# Fitting a minibinder to a DUF1795 protein

The starting design is a minibinder of 67 residues, with strands followed by two helices. It settles into no confidently predicted position on its target, a DUF1795 domain-containing protein from Streptomyces. All structures and outcomes here come from computation, not from experiment.

The target sequence is: MLVLALIGGAVWWANRGEDGPLAGRPRVTDAEAGLSYAVPEGWRHDTAKDEDLIDAFSSQMTKKAEADGPSSAFMTGPAGRPVAPADLKTATETAARSNAEFFFPDQPTTLQESRPATVGGRPAHTAVLRVATSDGDTAYLELTVVAVDSAHTGFLLGLTTGGAPEDSALRELDEITASADTVTAAG

The starting design is: MEKVYRVRAPVRLKDGREETIEREFVDNDKAFLKRALRKAGIKASEISPGEAWKVFEAMYAAKRAAR

Modelled complex:
């Protein structure tokens, strides 16, 4: 009857995070956010830099571009309050626009994607904003909000800044987000 | 009382001008870049996202140096 669903769920749970393109990479564990994620080649996570973040973020990693090409950042943090699964879409889209105002003020943005997601078997939602500049450069902001448990909500924020090719930078952010898993939240 | 930090970030604008962005900030300044550009007289359209990111990197460096 439902035995197949239970077996499939257990196998899926046990194997997630091990099958992605970032399997085997070092991981960042952000207990304040209740999240972990993989560090791809070319990215750097420095625990001391996590302590320098503004209060909204509790971990970061960065990838510097060679020369004047695009730079990328990936950050995690706790949401200010728990978000029920039914509210994840609105909360994610609203928070994505607020973060775009913080990182890319007064720049035109387009909501390019808004989709449900799953992180560590938990309900989540992803919003992607495309930021267009007057010289034709494009940046992306990808925010995923995760209902880690009934009392804790965390987020993953991926950013690219300028340059091309935009599709490969966004694909890399997607891969990092897909590597994410939930962990026991610290608060 | 929140700690106040000071950023000093050289940037190159889209038209080739070189400017220095200076601003005091606190940890939860949610309009940091917008206010810094306004103080410097720089419109958002004049700075690329990559150059703007250098201002955020300078912000993080200022916090690190004050530790």
């Amino acid at each position: 009857m439902l035995v197949l669903a239970l077996i499939g769920g257990a196998v899926w749970w046990a194997n997630r995070g091990e099958d992605g393109p970032l399997a085997g990479r070092p991981r960042v564990t952000d207990a304040e956010a209740g999240l972990s994620y993989a560090v791809p080649e070319g990215w750097r996570h420095d625990t001391a830099k996590d302590e320098d973040l503004i209060d909204a973020f509790s971990s970061q990693m960065t990838k510097k571009a060679e020369a004047d090409g695009p730079s990328s950042a990936f950050m995690t943090g706790p949401a200010g309050r728990p978000v029920a699964p039914a509210d994840l879409k609105t909360a994610t889209e609203t928070a994505a626009r607020s973060n775009a105002e913080f990182f890319f003020p007064d720049q035109p943005t387009t909501l390019q994607e808004s989709r449900p997601a799953t992180v560590g078997g938990r309900p989540a939602h992803t919003a992607v904003l495309r930021v267009a500049t007057s010289d034709g450069d494009t940046a992306y902001l990808e925010l995923t909000v995760v209902a880690v448990d009934s009392a804790h909500t965390g987020f993953l924020l991926g950013l690219t800044t300028g340059g091309a090719p935009e599709d490969s930078a966004l694909r890399e952010l997607d891969e990092i987000t897909a590597s994410a898993d939930t962990v026991t939240a610290a608060g | 009382m929140e700690k106040v930090y000071r950023v000093r970030a050289p940037v190159r604008l889209k038209d080739g001008r070189e400017e220095t962005i200076e601003r005091e900030f606190v940890d939860n300044d949610k309009a940091f870049l917008k206010r810094a550009l306004r103080k410097a007289g720089i419109k958002a359209s004049e700075i690329s996202p990559g150059e703007a990111w250098k201002v955020f990197e300078a912000m993080y460096a200022a916090k690190r140096a004050a530790r």

Each variant makes one or more swaps in the binder and is compared with the baseline, the best design so far.

## The binder's two helices

What happens when E57L replaces a charged side chain in the second helix with a hydrophobic one? With the binder unplaced, E57 has no reliable partner. The swap is predicted to be deleterious. Placement remains uncertain, so contacts cannot say why.

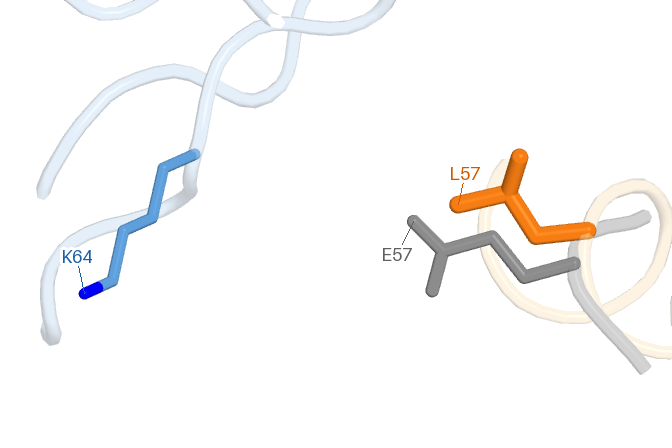
E57L is shown with target K64, with the old side chain gray, the new one orange and the target blue. These views use one predicted model apiece and draw its polar contacts as dashes; some don't hold up in repeat predictions, and the text doesn't count them.

Can the same helix trade an aromatic ring for an acid, through F56D? F56 also has no trustworthy contacts. The prediction is deleterious, and the aspartate finds no dependable site.

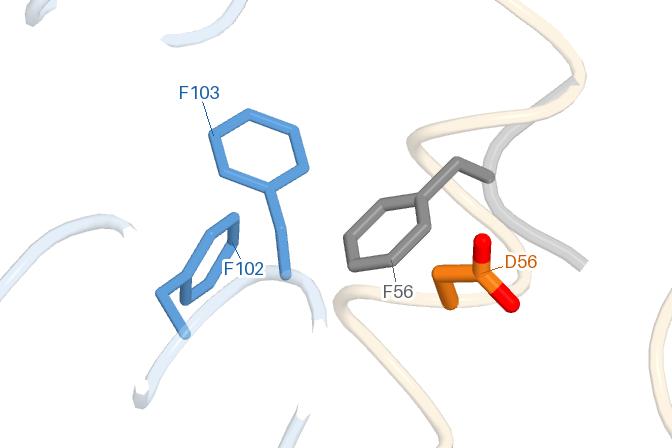
F56D is shown with target F102 and F103.

What about K34H in the first helix, replacing a flexible lysine of unknown partners with a compact ring? It is predicted to be deleterious, and the binder stays unplaced.

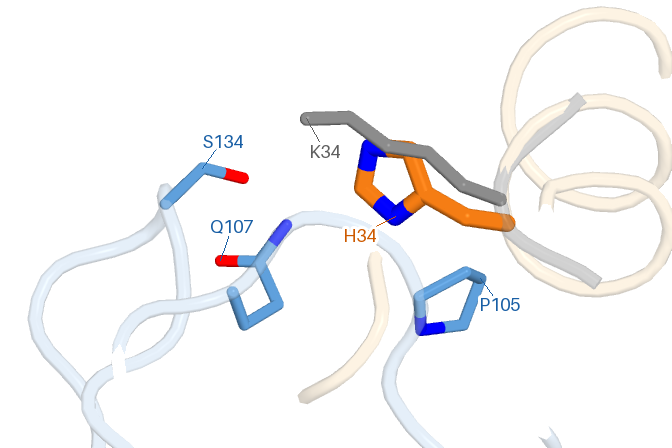
K34H is shown with target P105, Q107 and S134, the old binder overlaid on the new pose.

Does it help to pair K34Q with P49L, early in the second helix? Neither old residue has a defined contact. Together the swaps are predicted to be deleterious. Their effects cannot be separated, and no firm pose emerges.

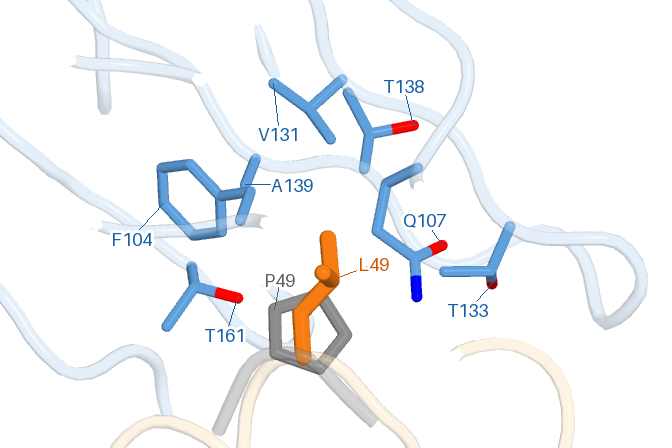
P49L is shown with target residues including F104, T133 and T161.

Would a small, uncharged side chain suit the unplaced position 56, as in F56S? Serine is predicted to be deleterious, with no reliable interface to interpret.

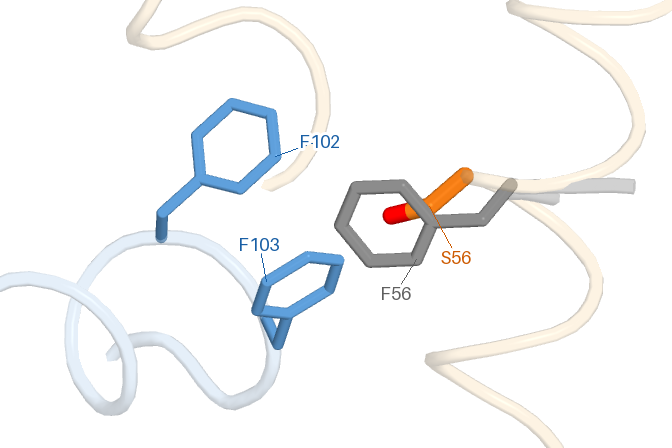
F56S is shown with target F102 and F103.

How does F56Q fare, putting a longer polar side chain in place of that ring? It too comes out as deleterious in the prediction. The binder is still unplaced, but the results for aspartate, serine and glutamine together suggest that this position prefers hydrophobic bulk.

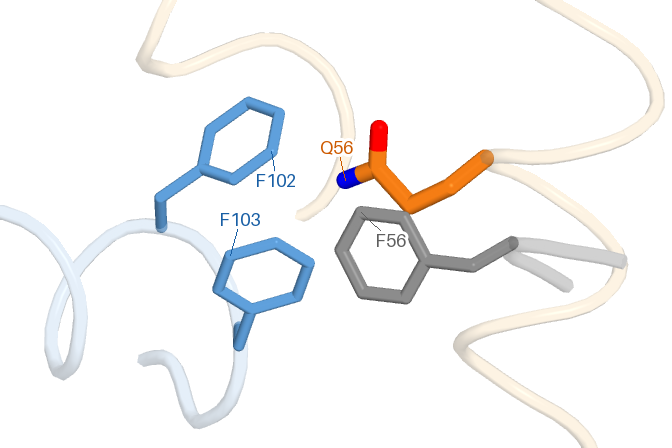
F56Q is shown with target F102 and F103.

What if L33G removes a side chain from the first helix, E57D shortens an acid, and R67L makes the terminus hydrophobic? None of the old residues has a known partner. The predicted effect is deleterious, and the pose remains unresolved. Glycine may weaken the helix, though this variant does not isolate it.

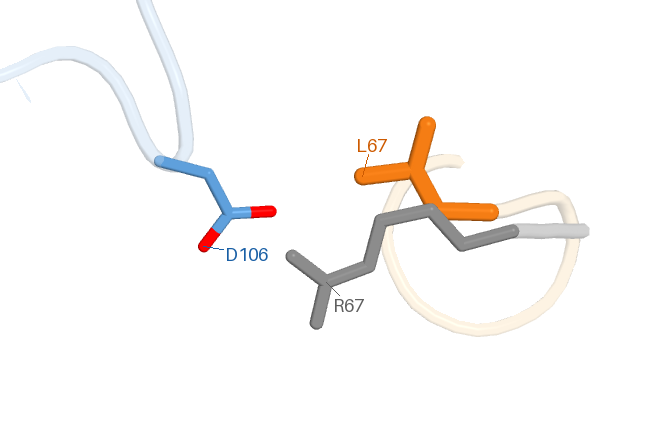
R67L is shown with target D106, the old binder overlaid on the new pose.

Can the binder give up positive charge through K14V in a loop, K34Y and R67Q? Again the original contacts are uncertain. This combination is predicted to be deleterious, with no settled pose to explain it, so the starting design remains the baseline.

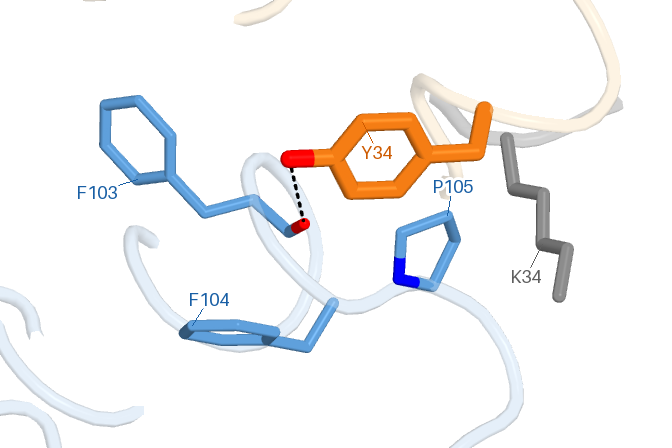
K34Y is shown with target F103, F104 and P105, the old binder overlaid on the new pose.

What does P49F do, putting an aromatic ring where proline has no established contact? It is predicted to be strongly beneficial and becomes the baseline. The binder now takes a defined position, with F49 against target S71, S72, F104, L159 and T161. The ring probably anchors the helix in this partly hydrophobic patch. Simply removing proline may not suffice, since leucine gave no such gain, although it came with K34Q.

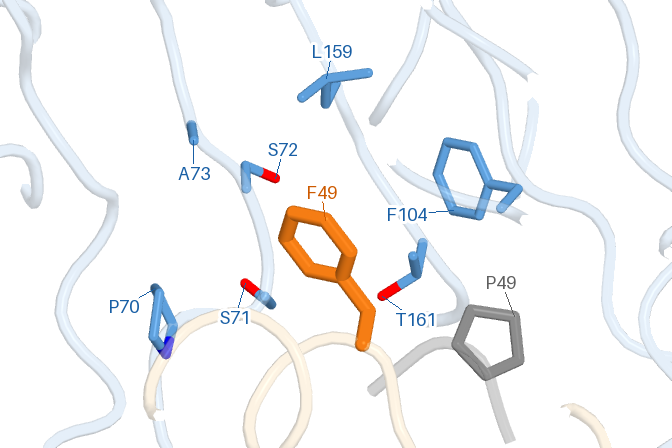
P49F is shown with target residues including S71, S72, F104, L159 and T161.

## The rim of the interface

Is there room for A31L in the first helix, where alanine makes no lasting contact with the target? The swap is predicted to be beneficial and is kept. L31 rests against target E101, plausibly because its longer side chain reaches the nonpolar stem of the glutamate.

Elsewhere, binder K14 gains a hydrogen bond to target S134, and binder D27 meets target I54 and D55. Binder F49 loses target S71 and L159, and binder W53 loses target M75, so the benefit may also involve a shift in how the binder sits.

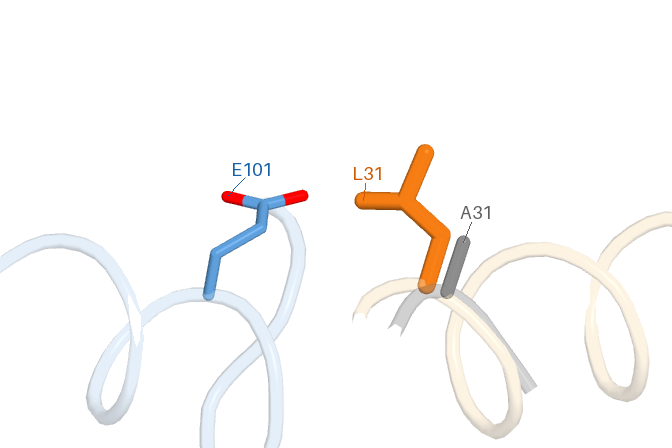
A31L is shown with target E101.

How do A44G, E51Y and E57Q work together? In the baseline, loop residue A44 only grazes target P105, D106 and Q107, binder E51 has no steady partner, and binder E57 forms a salt bridge with target K49. The prediction is beneficial, and all three swaps carry forward.

The backbone of G44 now hydrogen bonds to target D106. Y51 lies against target D68 and hydrogen bonds to it, while Q57 hydrogen bonds to target Q60. Binder L33 gains target F102 and binder F49 touches target S71 and S72, while binder D27 loses its contacts with target I54 and D55. Glycine may let the loop approach more closely, and shedding negative charge may suit these acidic target loops, but no single swap can be credited.

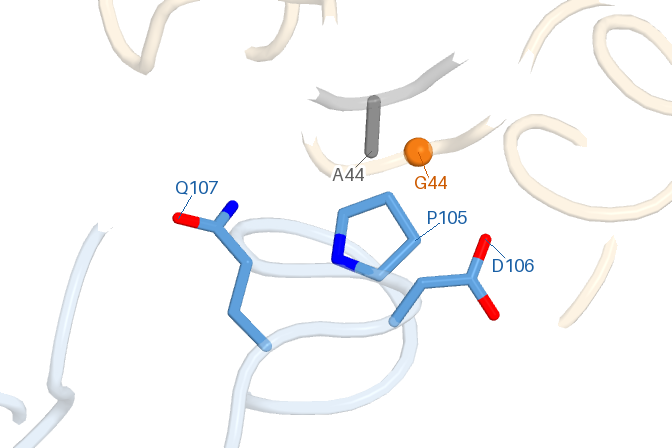
A44G is shown with target P105, D106 and Q107.

## The target's hydrophobic face and adjoining loop

What follows from combining K30L, M59A and Y60Q? Binder K30 brushes target S98, N99, E101 and F102, and M59 leans on target F102. Y60 covers target L53, I54 and F57 and hydrogen bonds to the backbone of that isoleucine. The variant is predicted to be strongly deleterious, and the baseline stands.

L30 only skims target N99 and F102, while A59 loses target F102 and scarcely reaches target I54. Binder Q60 touches target D52, L53 and I54 without the hydrogen bond. Binder K34 also loses target P105, and binder F49 loses target S71 and S72. Shrinking neighbouring side chains probably leaves the hydrophobic face poorly covered, though each swap's share is unknown.

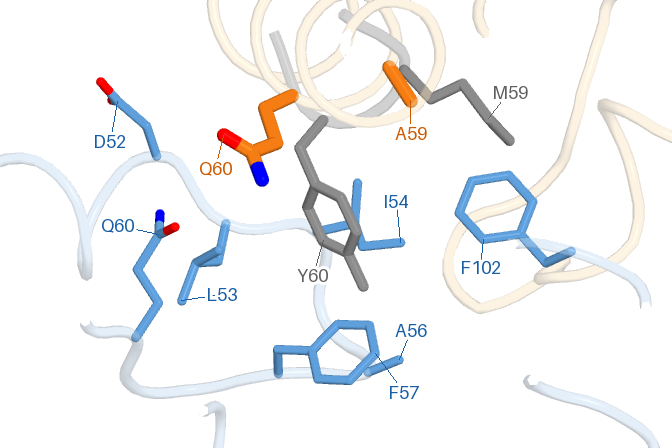
Y60Q and M59A are shown with target residues including L53, I54, F57 and F102.

How does F56Q fare now that the binder has a defined position? F56 sits among target F57, M75, F102 and F103. Glutamine is predicted to be deleterious and is dropped. It keeps only target F102 and F103. Binder W53 trades target F103 for target Q60, and binder Y60 loses its hold on target I54. A polar amide seems a poor substitute for a ring in this oily cluster, in line with the earlier polar swaps here.

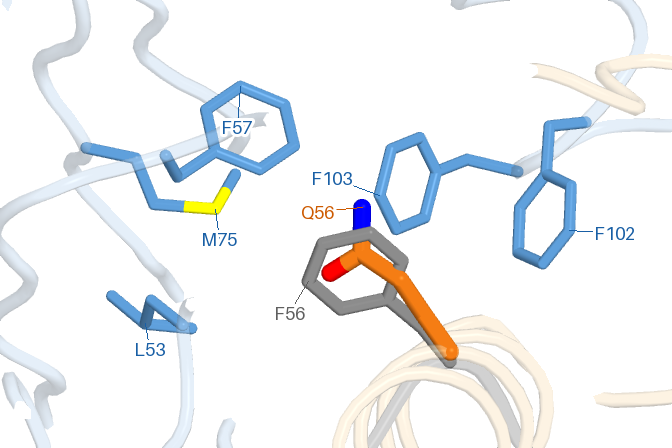
F56Q is shown with target L53, F57, M75, F102 and F103.

What if Y60Q comes with E19V instead? E19, on the binder's second strand, has no steady target contact, while Y60 spans target L53, I54 and F57 and makes its backbone hydrogen bond. This pair is predicted to be beneficial and enters the baseline.

V19 likewise has no steady partner. Binder Q60 touches target L53 and this time preserves the hydrogen bond to the backbone of target I54. Binder S45 gains a backbone-to-backbone hydrogen bond with target P105 and contact with target D106. Binder K34 moves from target P105 to D106, and binder K14 loses a salt bridge with target D135. Glutamine may supply the useful bond with less bulk, and valine generally favors strands, so either swap could contribute. Y60Q is evidently tolerated when K30 and M59 remain.

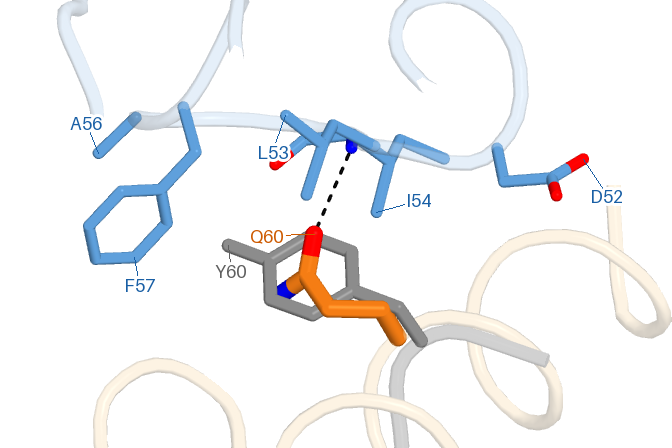
Y60Q is shown with target D52, L53, I54, A56 and F57.

Would Q60F suit this spot, where glutamine touches target L53 and bonds to the backbone of target I54? The predicted effect is deleterious, so glutamine stays. F60 contacts target L53, I54 and F57 much as tyrosine did, but its side chain cannot make the hydrogen bond. Binder F56 also loses target L53, while binder K34 regains target P105. A hydrogen bond donor, which both tyrosine and glutamine offer, appears to matter more here than a ring.

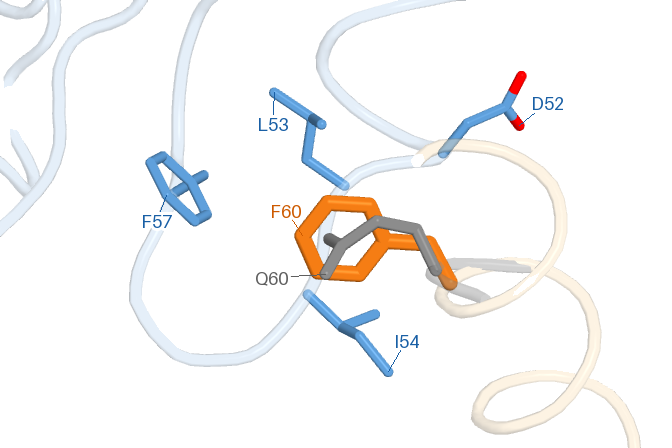
Q60F is shown with target D52, L53, I54 and F57.

## The ends of the binder's second helix

What do F49L and R64E do at opposite ends of the helix? F49 nestles among target P70, S71, S72, F103, F104, L159 and T161. R64 hydrogen bonds to the backbone of target E51 and lies against target D52. The pair is predicted to be deleterious and is not kept.

L49 touches target F103, F104, L159, T160 and T161 but misses the stretch from target P70 to S72. E64 makes only glancing contact with target E51, D52 and I54. Elsewhere, binder W53 gains target Q60 and L159, binder K34 gains target P105, and binder F56 loses target L53. Leucine may underfill the pocket, and glutamate may be repelled by the target's acids. Either could account for the result.

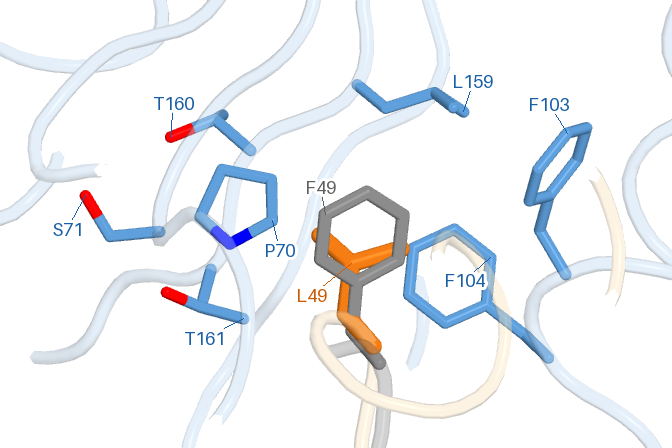
F49L is shown with target residues including P70, S71, F103, F104 and L159.

## The whole interface

The best design carries E19V, A31L, A44G, P49F, E51Y, E57Q and Y60Q. Together these swaps are predicted to be strongly beneficial relative to the start, and the interface is modelled with confidence.

Its sequence is: MEKVYRVRAPVRLKDGREVTIEREFVDNDKLFLKRALRKAGIKGSEISFGYAWKVFQAMQAAKRAAR

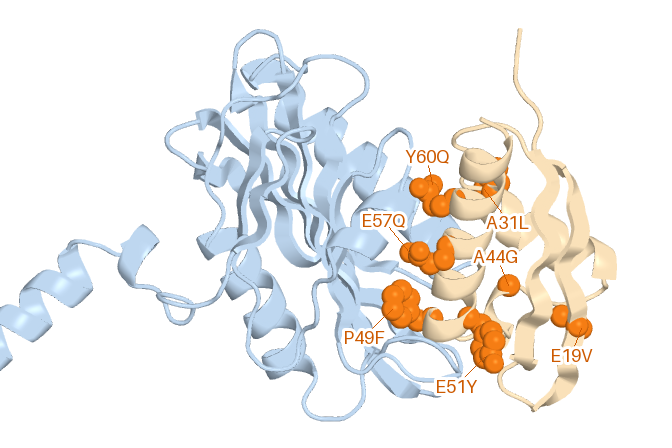
The whole complex is shown with the target pale blue, the binder pale orange and the side chains that differ from the start as orange spheres.

The predictions favor a helix that lays aromatic side chains on the target's hydrophobic face, around target M75 and F102 to F104. Phenylalanines at binder positions 49 and 56 have the clearest support. Binder W53 and M59 extend that surface, though neither is tested alone, and leucine at position 31 helps at the edge.

Around this core, the predictions favor hydrogen bonding to the target's loops and exposed backbone. Binder position 60 does best with a donor for the backbone of target I54. With less direct evidence, the favored design also offers the backbone of G44 and S45 to target P105 and D106, Y51 to target D68, Q57 to target Q60, and R64 to the backbone of target E51.

The predictions argue against polar side chains at binder position 56 and a ring without a donor at 60. Judging only from combined swaps, they also discourage smaller side chains at 49 or 59 and an acid at 64.